One glutamate on a helix stands out at this site: in the starting design, two arginines, a tyrosine and a phenylalanine of the binder all reach it. The target is a bacterial HTH cro/C1-type domain-containing protein, from a fold family best known for binding DNA. The binder is a nanobody, numbered here sequentially along its chain. Every structure and every effect on binding described below comes out of a prediction model; none was measured at the bench.

Target: MKSLPNIHPGEVLLEEFIVPLGISQNALARATGVPPRRINEIVLGKRSVTADTAVRLAAALGTSERFWLGLQADYDLEEAHRALGPAVDRIARIAA
Starting nanobody: EVQLVESGGGLVQPGGSLRLSCTTSTSIFDLHAVGWYRQAPGKQRELVASIFGKTYILYADSMKGRFTISRDNARNTVFLEMNNLTTEDTAVYYCNARRYRTREKAERYWGQGTQVTVSS

Co-folded model of the target and the binder:
Amino acid sequence: MKSLPNIHPGEVLLEEFIVPLGISQNALARATGVPPRRINEIVLGKRSVTADTAVRLAAALGTSERFWLGLQADYDLEEAHRALGPAVDRIARIAA
Amino acid sequence: EVQLVESGGGLVQPGGSLRLSCTTSTSIFDLHAVGWYRQAPGKQRELVASIFGKTYILYADSMKGRFTISRDNARNTVFLEMNNLTTEDTAVYYCNARRYRTREKAERYWGQGTQVTVSS
């Protein structure tokens, strides 16, 4: 069975905001005050959404800031889990 | 192929409440996002609320504080609780699910819709 691909926040940015709004990546970069390369790399999944970017995207797009940071955290945790695999289950709990 | 079945629409008085349900034909874990859109007569379809991943929720600004989206993963069901309804909330409400694909257009699945009418 195919596993579900891990969602980079850039996929959500592109498919749920940029495309439906009919705006360019350059227009979003201008609206958020960031270099266009930052928007492009996020959309391509090559760049993480930082707190600075999350604040700017939330302001421009009408989301919460935690929406973007949460998507990024879920992405990073899933990547870490895929890399660790069963090894995480063997980590012993530290006794209180 | 994902099939979505909505229920819970109907006629309600202003100030009233409704709970919409959407059952998916596949596990919720096979979907990146599930949510609700609506389309009023003569208007474009608009987002109401959507859950992304496990816990991240987006609400349209106009629904803040009145609508709550939730899900029951064991039953593959998504809910929209709507409170303090006004005539401006009259619309067909659609369940929508999405699977994103790297470098390809996202797969989007729609239910047939359920009518919500707010009238005295």

That glutamate is the target's Glu16. Binder Arg98 and Arg108 form salt bridges with it, Tyr100 hydrogen-bonds to it, and Phe52 lies against it while also covering the target's Val12 and Phe67. Nearby, binder His32 grips the target's N-terminal loop at Leu4, Pro5 and Ile7, Tyr56 reaches Gly70 and Asp74, and Leu58 covers Phe17. The template is always the best design so far. A mutant replaces it, changes and all, only when it is expected to bind better.

What does L31F do? Leu31, in CDR1, only grazes the target's Leu4, and the change swaps a branched aliphatic side chain for an aromatic one.

Result: the mutant is expected to be a stronger binder, and Phe31 enters the template. The new side chain still only grazes Leu4, and Tyr56 loses its contact with the target's Phe67, so the contacts don't explain the gain.

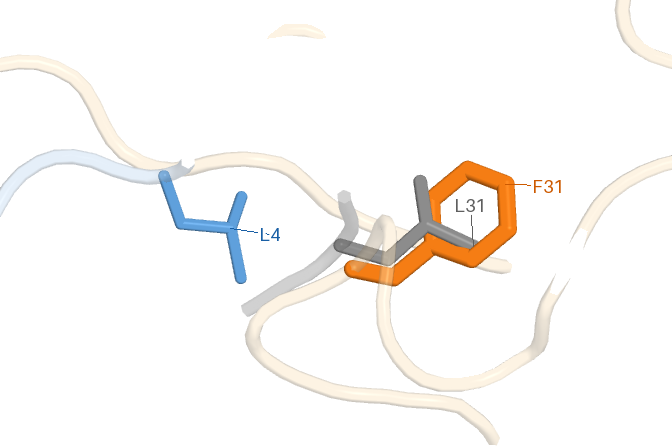
L31F beside the target's Leu4, with the old side chain in gray, the new one in orange and the target in blue. Throughout, dashed lines are the polar contacts of just the one model drawn; the description keeps to bonds found in a majority of the models.

What if two polar groups go at once, in Y56F/R108L? Tyr56 in CDR2 rests on the target's Gly70 and Asp74. Arg108 in CDR3 forms salt bridges with Glu15 and Glu16, and its side chain hydrogen-bonds to the backbone of Glu15.

Result: this is expected to be a weaker binder, so the template stands. Phe56 touches Phe67 and Gly70 but no longer Asp74, while Leu108 has no steady contact. Losing a positive charge opposite two acids probably hurts, though the pair can't be split.

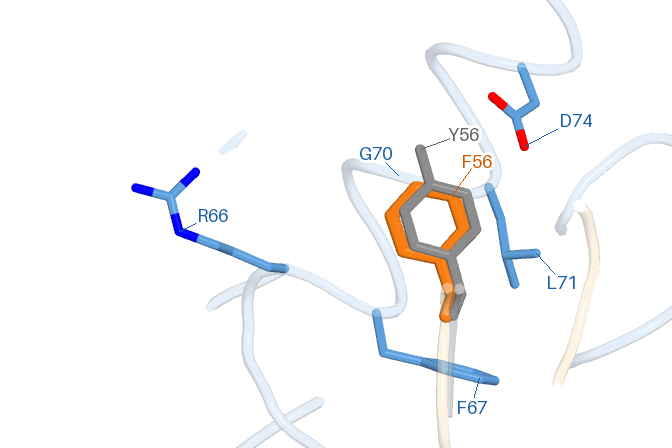
Y56F near the target's Arg66, Phe67, Gly70, Leu71 and Asp74.

Would a positive charge serve better at the center of an acidic patch? The mutant is T26I/Y100K. Thr26 in CDR1 has no steady contact. Tyr100 in CDR3 lies against the target's Ile7, Val12, Glu15 and Glu16, and hydrogen-bonds to Glu16.

Result: the mutant is expected to be a much weaker binder and is dropped. The model no longer places it with confidence, so its new contacts can't be read. Lysine brings charge but no aromatic ring, which may be what this mixed greasy and acidic spot misses; T26I may also contribute.

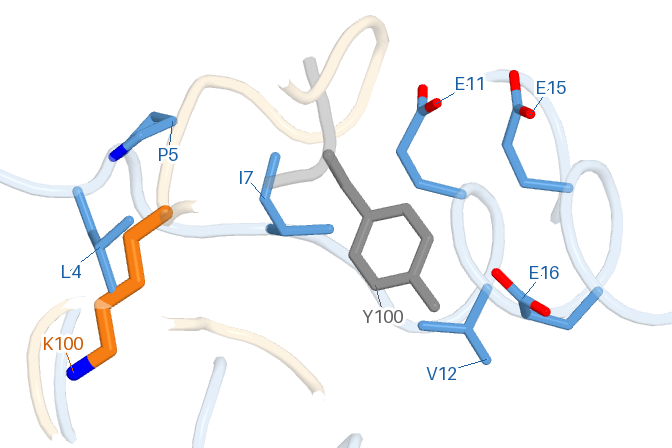
Y100K laid onto the earlier design's pose, near the target's Leu4, Pro5, Ile7, Glu11, Val12, Glu15 and Glu16.

How does Y56W compare with the tyrosine it replaces? Tyr56, in CDR2, touches the target's Gly70 and Asp74.

Result: a stronger binder is expected, and Trp56 joins the template. It now covers Arg66, Phe67, Gly70 and Leu71 and hydrogen-bonds to Asp74, although Arg103 of the binder loses a backbone hydrogen bond to the target's Glu11. The likely reason is a larger aromatic surface that can still hydrogen-bond.

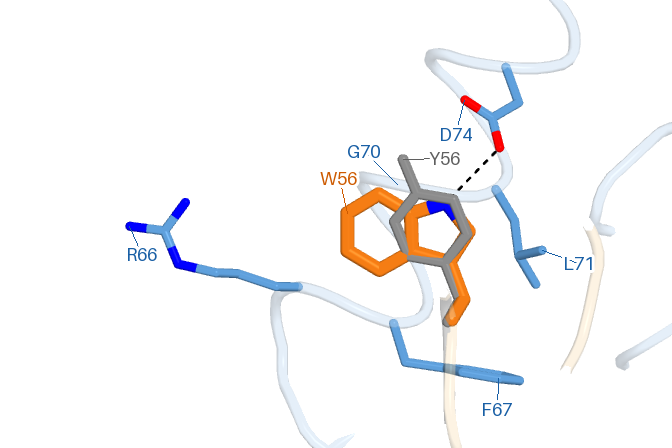
Y56W near the target's Arg66, Phe67, Gly70, Leu71 and Asp74.

Can an aromatic ring stand in for a charge in K105Y? Lys105, in CDR3, lightly touches the target's Glu15.

Result: the mutant is expected to be a weaker binder, and Lys105 stays. Tyr105 makes no steady contact. Nearby, Tyr100 lets go of Val12 and Ala106 of Glu15, while the Arg103 backbone regains its hydrogen bond to Glu11. Removing a positive charge near an acid is a plausible cause.

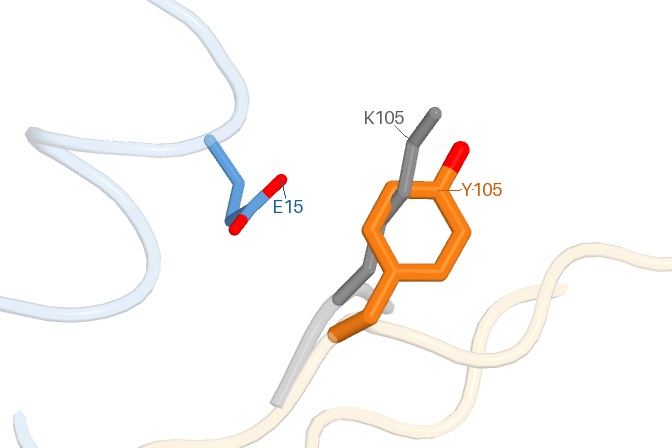
K105Y beside the target's Glu15.

What happens when both ends of the interface grow, in D30R/A106L? Asp30 in CDR1 grazes the target's Met1 and Leu4. Ala106 in CDR3 sits against Glu15.

Result: this too is expected to be a weaker binder, and neither change is kept. Arg30 now rests on Met1 and Leu106 still meets Glu15, but Arg108 loses its salt bridge with Glu15. The bulkier Leu106 may disturb that neighbor; the mutant doesn't show which change matters.

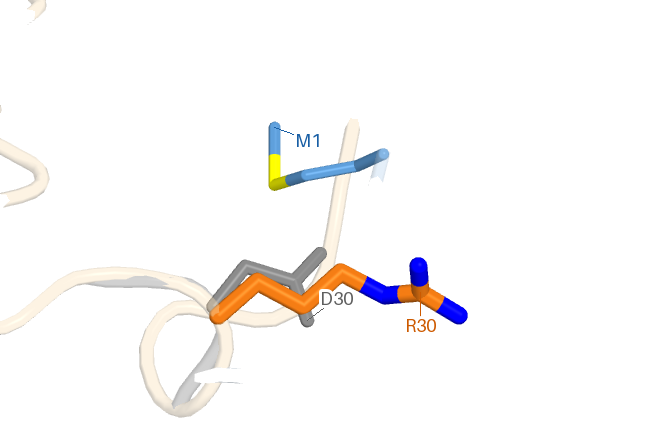
D30R beside the target's Met1.

Does R101V cost anything? Arg101, in CDR3, has only slight contact with the target's Ile7 and Glu11.

Result: the mutant is expected to bind about as well as the template, which stays unchanged. Val101 keeps a faint touch on Glu11, and the Arg99 side chain gains a hydrogen bond to the backbone of the target's Lys2. A side chain that contributes little contact can probably be swapped cheaply.

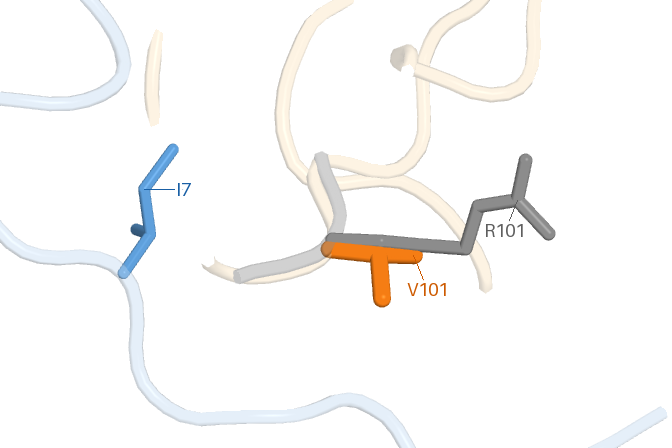
R101V near the target's Ile7.

What do two CDR1 changes bring in F29Y/D30L? Phe29 grazes the target's Leu4, and Asp30 grazes Met1 and Leu4.

Result: a stronger binder is expected, and both changes enter the template. Tyr29 still only grazes Leu4, while Leu30 settles on Met1. Arg99 also reaches Met1, and its side chain hydrogen-bonds to the backbones of Lys2 and Ser3. A greasy leucine suits methionine better than an acid does, which may explain part of the gain, but the two changes were not tested apart.

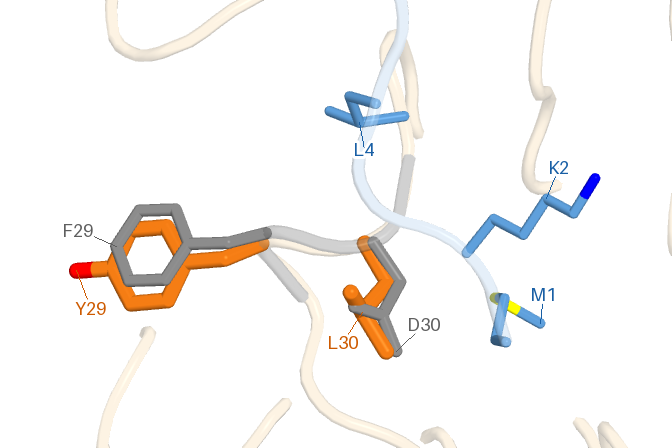
D30L and F29Y near the target's Met1, Lys2 and Leu4.

Can a neighbor take over a greasy contact in L58D/Y59F? Leu58, in CDR2, covers the target's Phe17 and Thr63. Tyr59 beside it has no steady contact.

Result: the mutant is expected to be a much weaker binder and is set aside. Phe59 does move onto Phe17, Thr63 and Phe67, but Asp58 barely meets Phe67, and Arg99 loses its contacts with Met1, Lys2 and Ser3. An acid placed by greasy Phe17 is the likelier fault, though the changes came together.

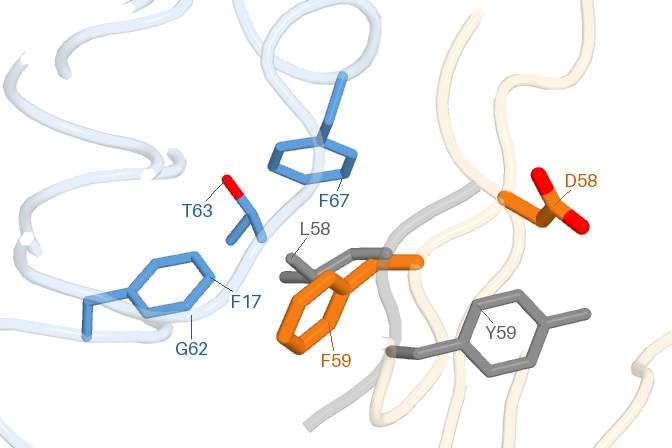
L58D and Y59F, with the old binder laid onto the new pose, near the target's Phe17, Gly62, Thr63 and Phe67.

Is H32L a fair trade of one mid-sized side chain for another? His32, in CDR1, rests on the target's Leu4, Pro5 and Ile7, and its side chain hydrogen-bonds to the backbone of Pro5.

Result: a much weaker binder is expected, and His32 remains. The model gives no placement it trusts, so there are no new contacts to compare. Leucine can offer grease but no side-chain hydrogen bond, a probable reason for the loss.

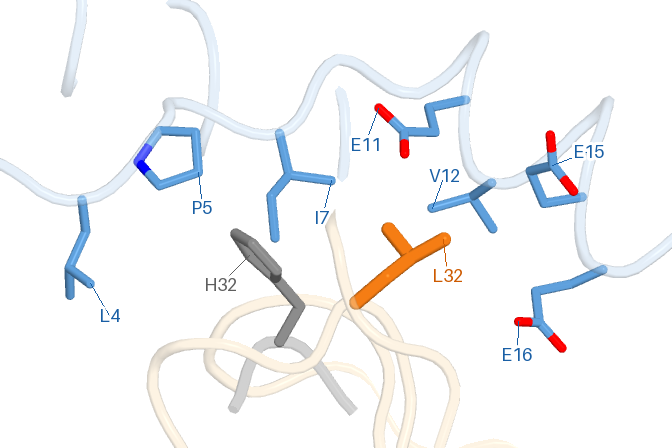
H32L near the target's Leu4, Pro5, Ile7, Glu11, Val12, Glu15 and Glu16.

If a larger ring can work at position 56, does it at 52? In F52W, the CDR2 residue Phe52 starts out against the target's Val12, Glu16 and Phe67.

Result: the mutant is expected to be a much weaker binder, and the template keeps Phe52. Trp52 touches the same three residues, and Trp56 and Leu58 even gain contacts with Gly70 and Phe67. In CDR3, however, Tyr100 leaves Val12, and the backbones of Arg103 and Ala106 lose hydrogen bonds to Glu11 and Glu15. The extra bulk may push the neighboring loop away.

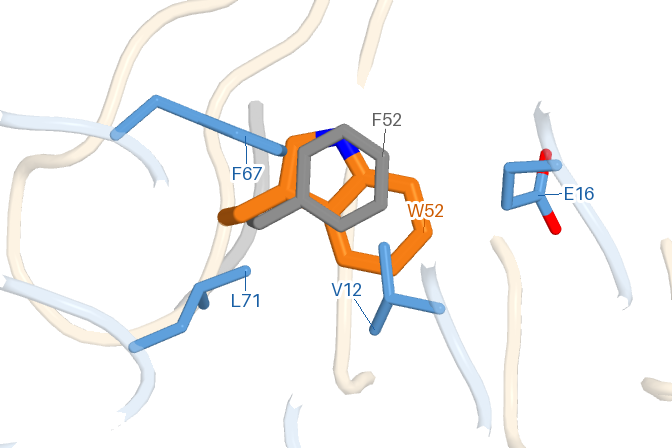
F52W near the target's Val12, Glu16, Phe67 and Leu71.

How much does the shape of the greasy side chain matter in L58I? Leu58, in CDR2, lies on the target's Phe17 and Thr63.

Result: no real change in binding is expected, so the template stays as it is. Ile58 keeps Phe17 and trades Thr63 for Phe67, while Ala106 loses contact with Glu15. The two side chains are equally greasy and alike in size, which fits the even outcome.

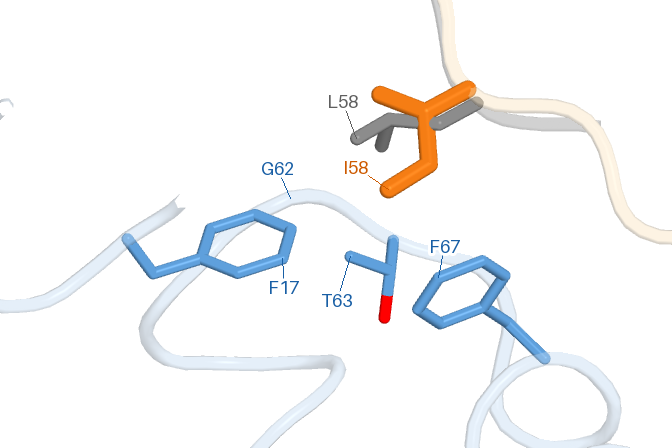
L58I near the target's Phe17, Gly62, Thr63 and Phe67.

What do two added polar side chains do in Y29E/G53N? Tyr29 in CDR1 grazes the target's Leu4, and Gly53 in CDR2 has no steady contact.

Result: the mutant is expected to be a stronger binder and becomes the template. Glu29 still just grazes Leu4. Asn53 hydrogen-bonds to Asp74, though Trp56 gives up Leu71. The new polar contact may account for the gain, but G53N was never tried without Y29E.

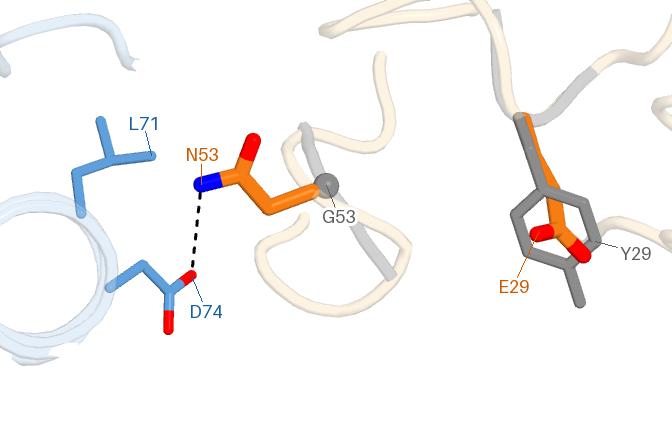
G53N and Y29E near the target's Leu71 and Asp74.

What follows from moving a hydroxyl in F52Y/Y100Q? Phe52 covers the target's Val12, Glu16 and Phe67. Tyr100 covers Ile7, Val12, Glu15 and Glu16, with a hydrogen bond to Glu16.

Result: this is expected to be a much weaker binder, and neither change is carried forward. Tyr52 keeps its contacts and adds Leu71 and a hydrogen bond to Glu16. Gln100 meets only Pro5 and Ile7 and hydrogen-bonds to Glu11 instead. The whole pose shifts, and His32 loses Leu4. Losing the ring at 100 is a reasonable suspect, not a proven one.

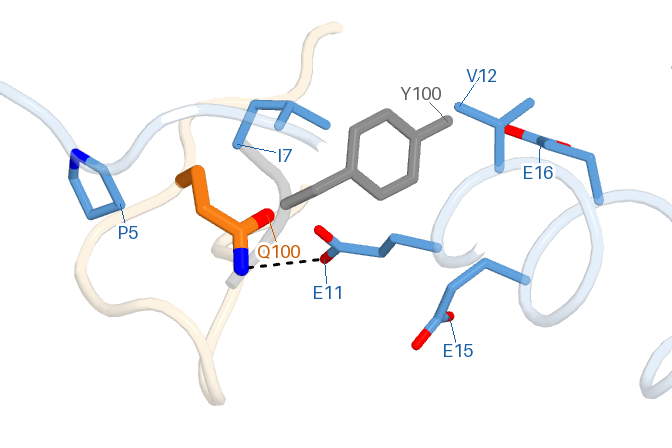
Y100Q near the target's Pro5, Ile7, Glu11, Val12, Glu15 and Glu16.

Can position 58 take a ring while 100 gives one up, in L58Y/Y100N? Leu58 touches the target's Phe17 and Thr63; Tyr100 again spans Ile7, Val12, Glu15 and Glu16 and hydrogen-bonds to Glu16.

Result: the mutant is expected to be a much weaker binder, leaving the template in place. Tyr58 holds on to Phe17 and Thr63, but Asn100 meets Pro5 and Ile7 and hydrogen-bonds to Glu11. The pose shifts again, costing His32 its hydrogen bond to Pro5. The small polar side chain at 100 covers less of the target, a likely cause, though L58Y could share in it.

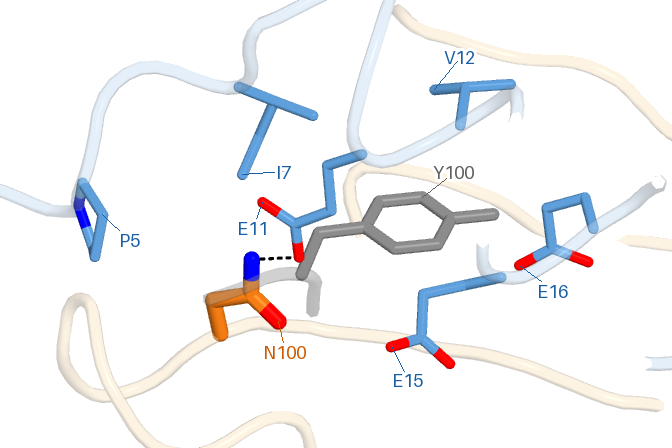
Y100N near the target's Pro5, Ile7, Glu11, Val12, Glu15 and Glu16.

Does E107I, a swap of charge for grease, register at all? Glu107, in CDR3, has no steady contact with the target.

Result: the mutant is expected to bind about as well as the template, which keeps Glu107. Ile107 makes no steady contact either, so a flat outcome is unsurprising.

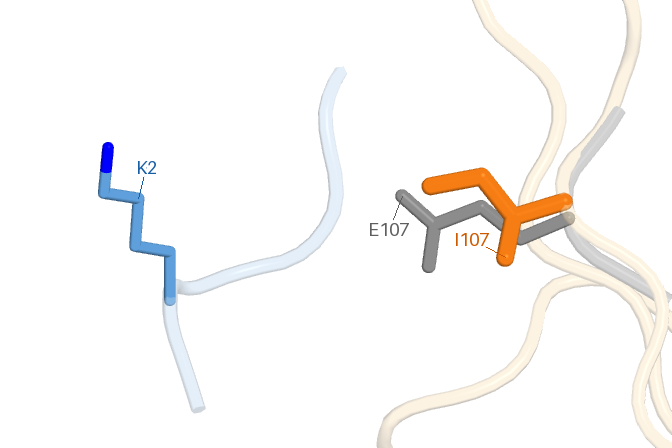
E107I near the target's Lys2.

What becomes of the acidic patch in F31M/R98L? Phe31 in CDR1 grazes the target's Leu4. Arg98 in CDR3 rests on Glu16 and forms a salt bridge with it.

Result: a much weaker binder is expected, and both old residues stay. Met31 has no steady contact, and Leu98 lies against Glu15 without a salt bridge. His32 and Asn53 also lose their hydrogen bonds to Pro5 and Asp74. The missing positive charge is the plainest explanation, although F31M came with it.

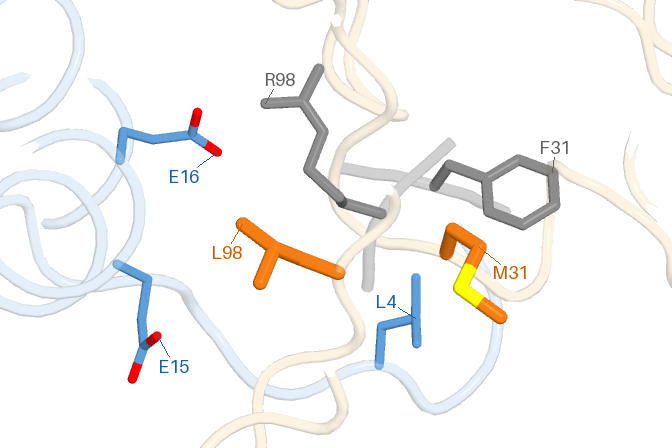
R98L and F31M near the target's Leu4, Glu15 and Glu16.

What if two arginines leave together, in R99L/R101Y? Arg99, in CDR3, touches the target's Leu4, and its side chain hydrogen-bonds to the backbone of Ser3. Arg101 grazes Ile7 and Glu11.

Result: the mutant is expected to be a weaker binder, so the template stands. Leu99 only grazes Leu4, while Tyr101 rests on Pro5. Tyr100 swaps Val12 for Glu11, and the Ala106 backbone loses its hydrogen bond to Glu15. Leucine cannot replace the hydrogen bond from Arg99, a possible reason, but the changes are not separated.

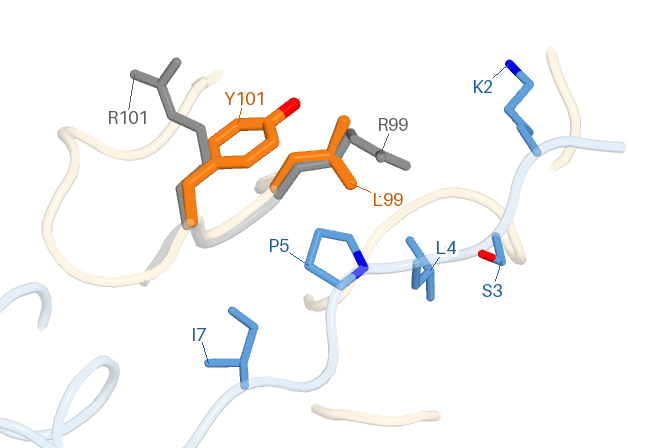
R99L and R101Y near the target's Lys2, Ser3, Leu4, Pro5 and Ile7.

Does a smaller greasy side chain fit in H32V? His32 still covers the target's Leu4, Pro5 and Ile7, with its side-chain hydrogen bond to the Pro5 backbone.

Result: the mutant is expected to be a much weaker binder, and His32 is retained. Val32 touches only Ile7. Leu30 also leaves Met1, and Arg99 loses its hydrogen bond to Ser3. Valine is smaller and has no polar side-chain group, which probably explains the lost grip.

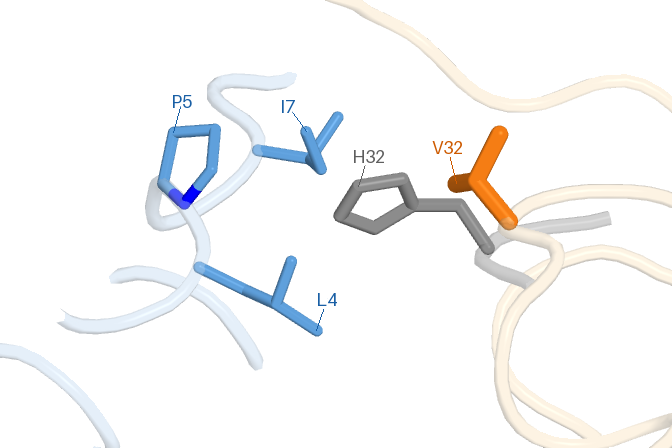
H32V near the target's Leu4, Pro5 and Ile7.

The best design overall is therefore the template carrying F29E, D30L, L31F, G53N and Y56W relative to the start. It is expected to be a much stronger binder than the starting nanobody.

Final nanobody: EVQLVESGGGLVQPGGSLRLSCTTSTSIELFHAVGWYRQAPGKQRELVASIFNKTWILYADSMKGRFTISRDNARNTVFLEMNNLTTEDTAVYYCNARRYRTREKAERYWGQGTQVTVSS

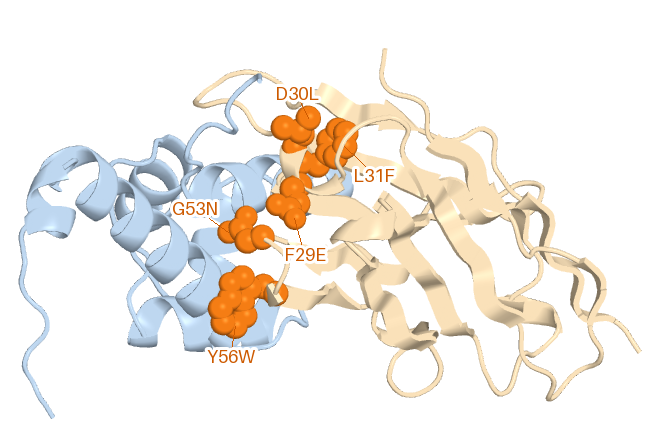
The whole final complex, with the target in pale blue, the binder in pale orange and the side chains that differ from the start as orange spheres.

What does this target want from a binder? The predictions favor a positively charged, aromatic CDR3 over the acidic patch of Glu15 and Glu16. Arginine at 98 and 108 and lysine at 105 suit it; K105Y alone is unfavorable, while the cases for 98 and 108 rest on paired changes. Tyrosine at 100 looks important, since lysine, glutamine and asparagine all accompany large predicted losses, though never alone.

At the N-terminal loop, histidine at 32 has the clearest support: leucine and valine each fail on their own in the model. Leucine at 30 seems to suit Met1, and arginine at 99 suits the nearby backbone, both with the doubt of paired changes. Phenylalanine at 31 is favored over leucine, for reasons the contacts leave open.

In CDR2, tryptophan at 56 is favored over tyrosine, yet phenylalanine should stay at 52, where tryptophan is too costly. Position 58 needs a greasy side chain over Phe17; leucine and isoleucine serve equally, and an acid is best avoided. Asparagine at 53 may help through Asp74. Positions 101 and 107 tolerate the single changes tried, so they offer freedom but little expected gain.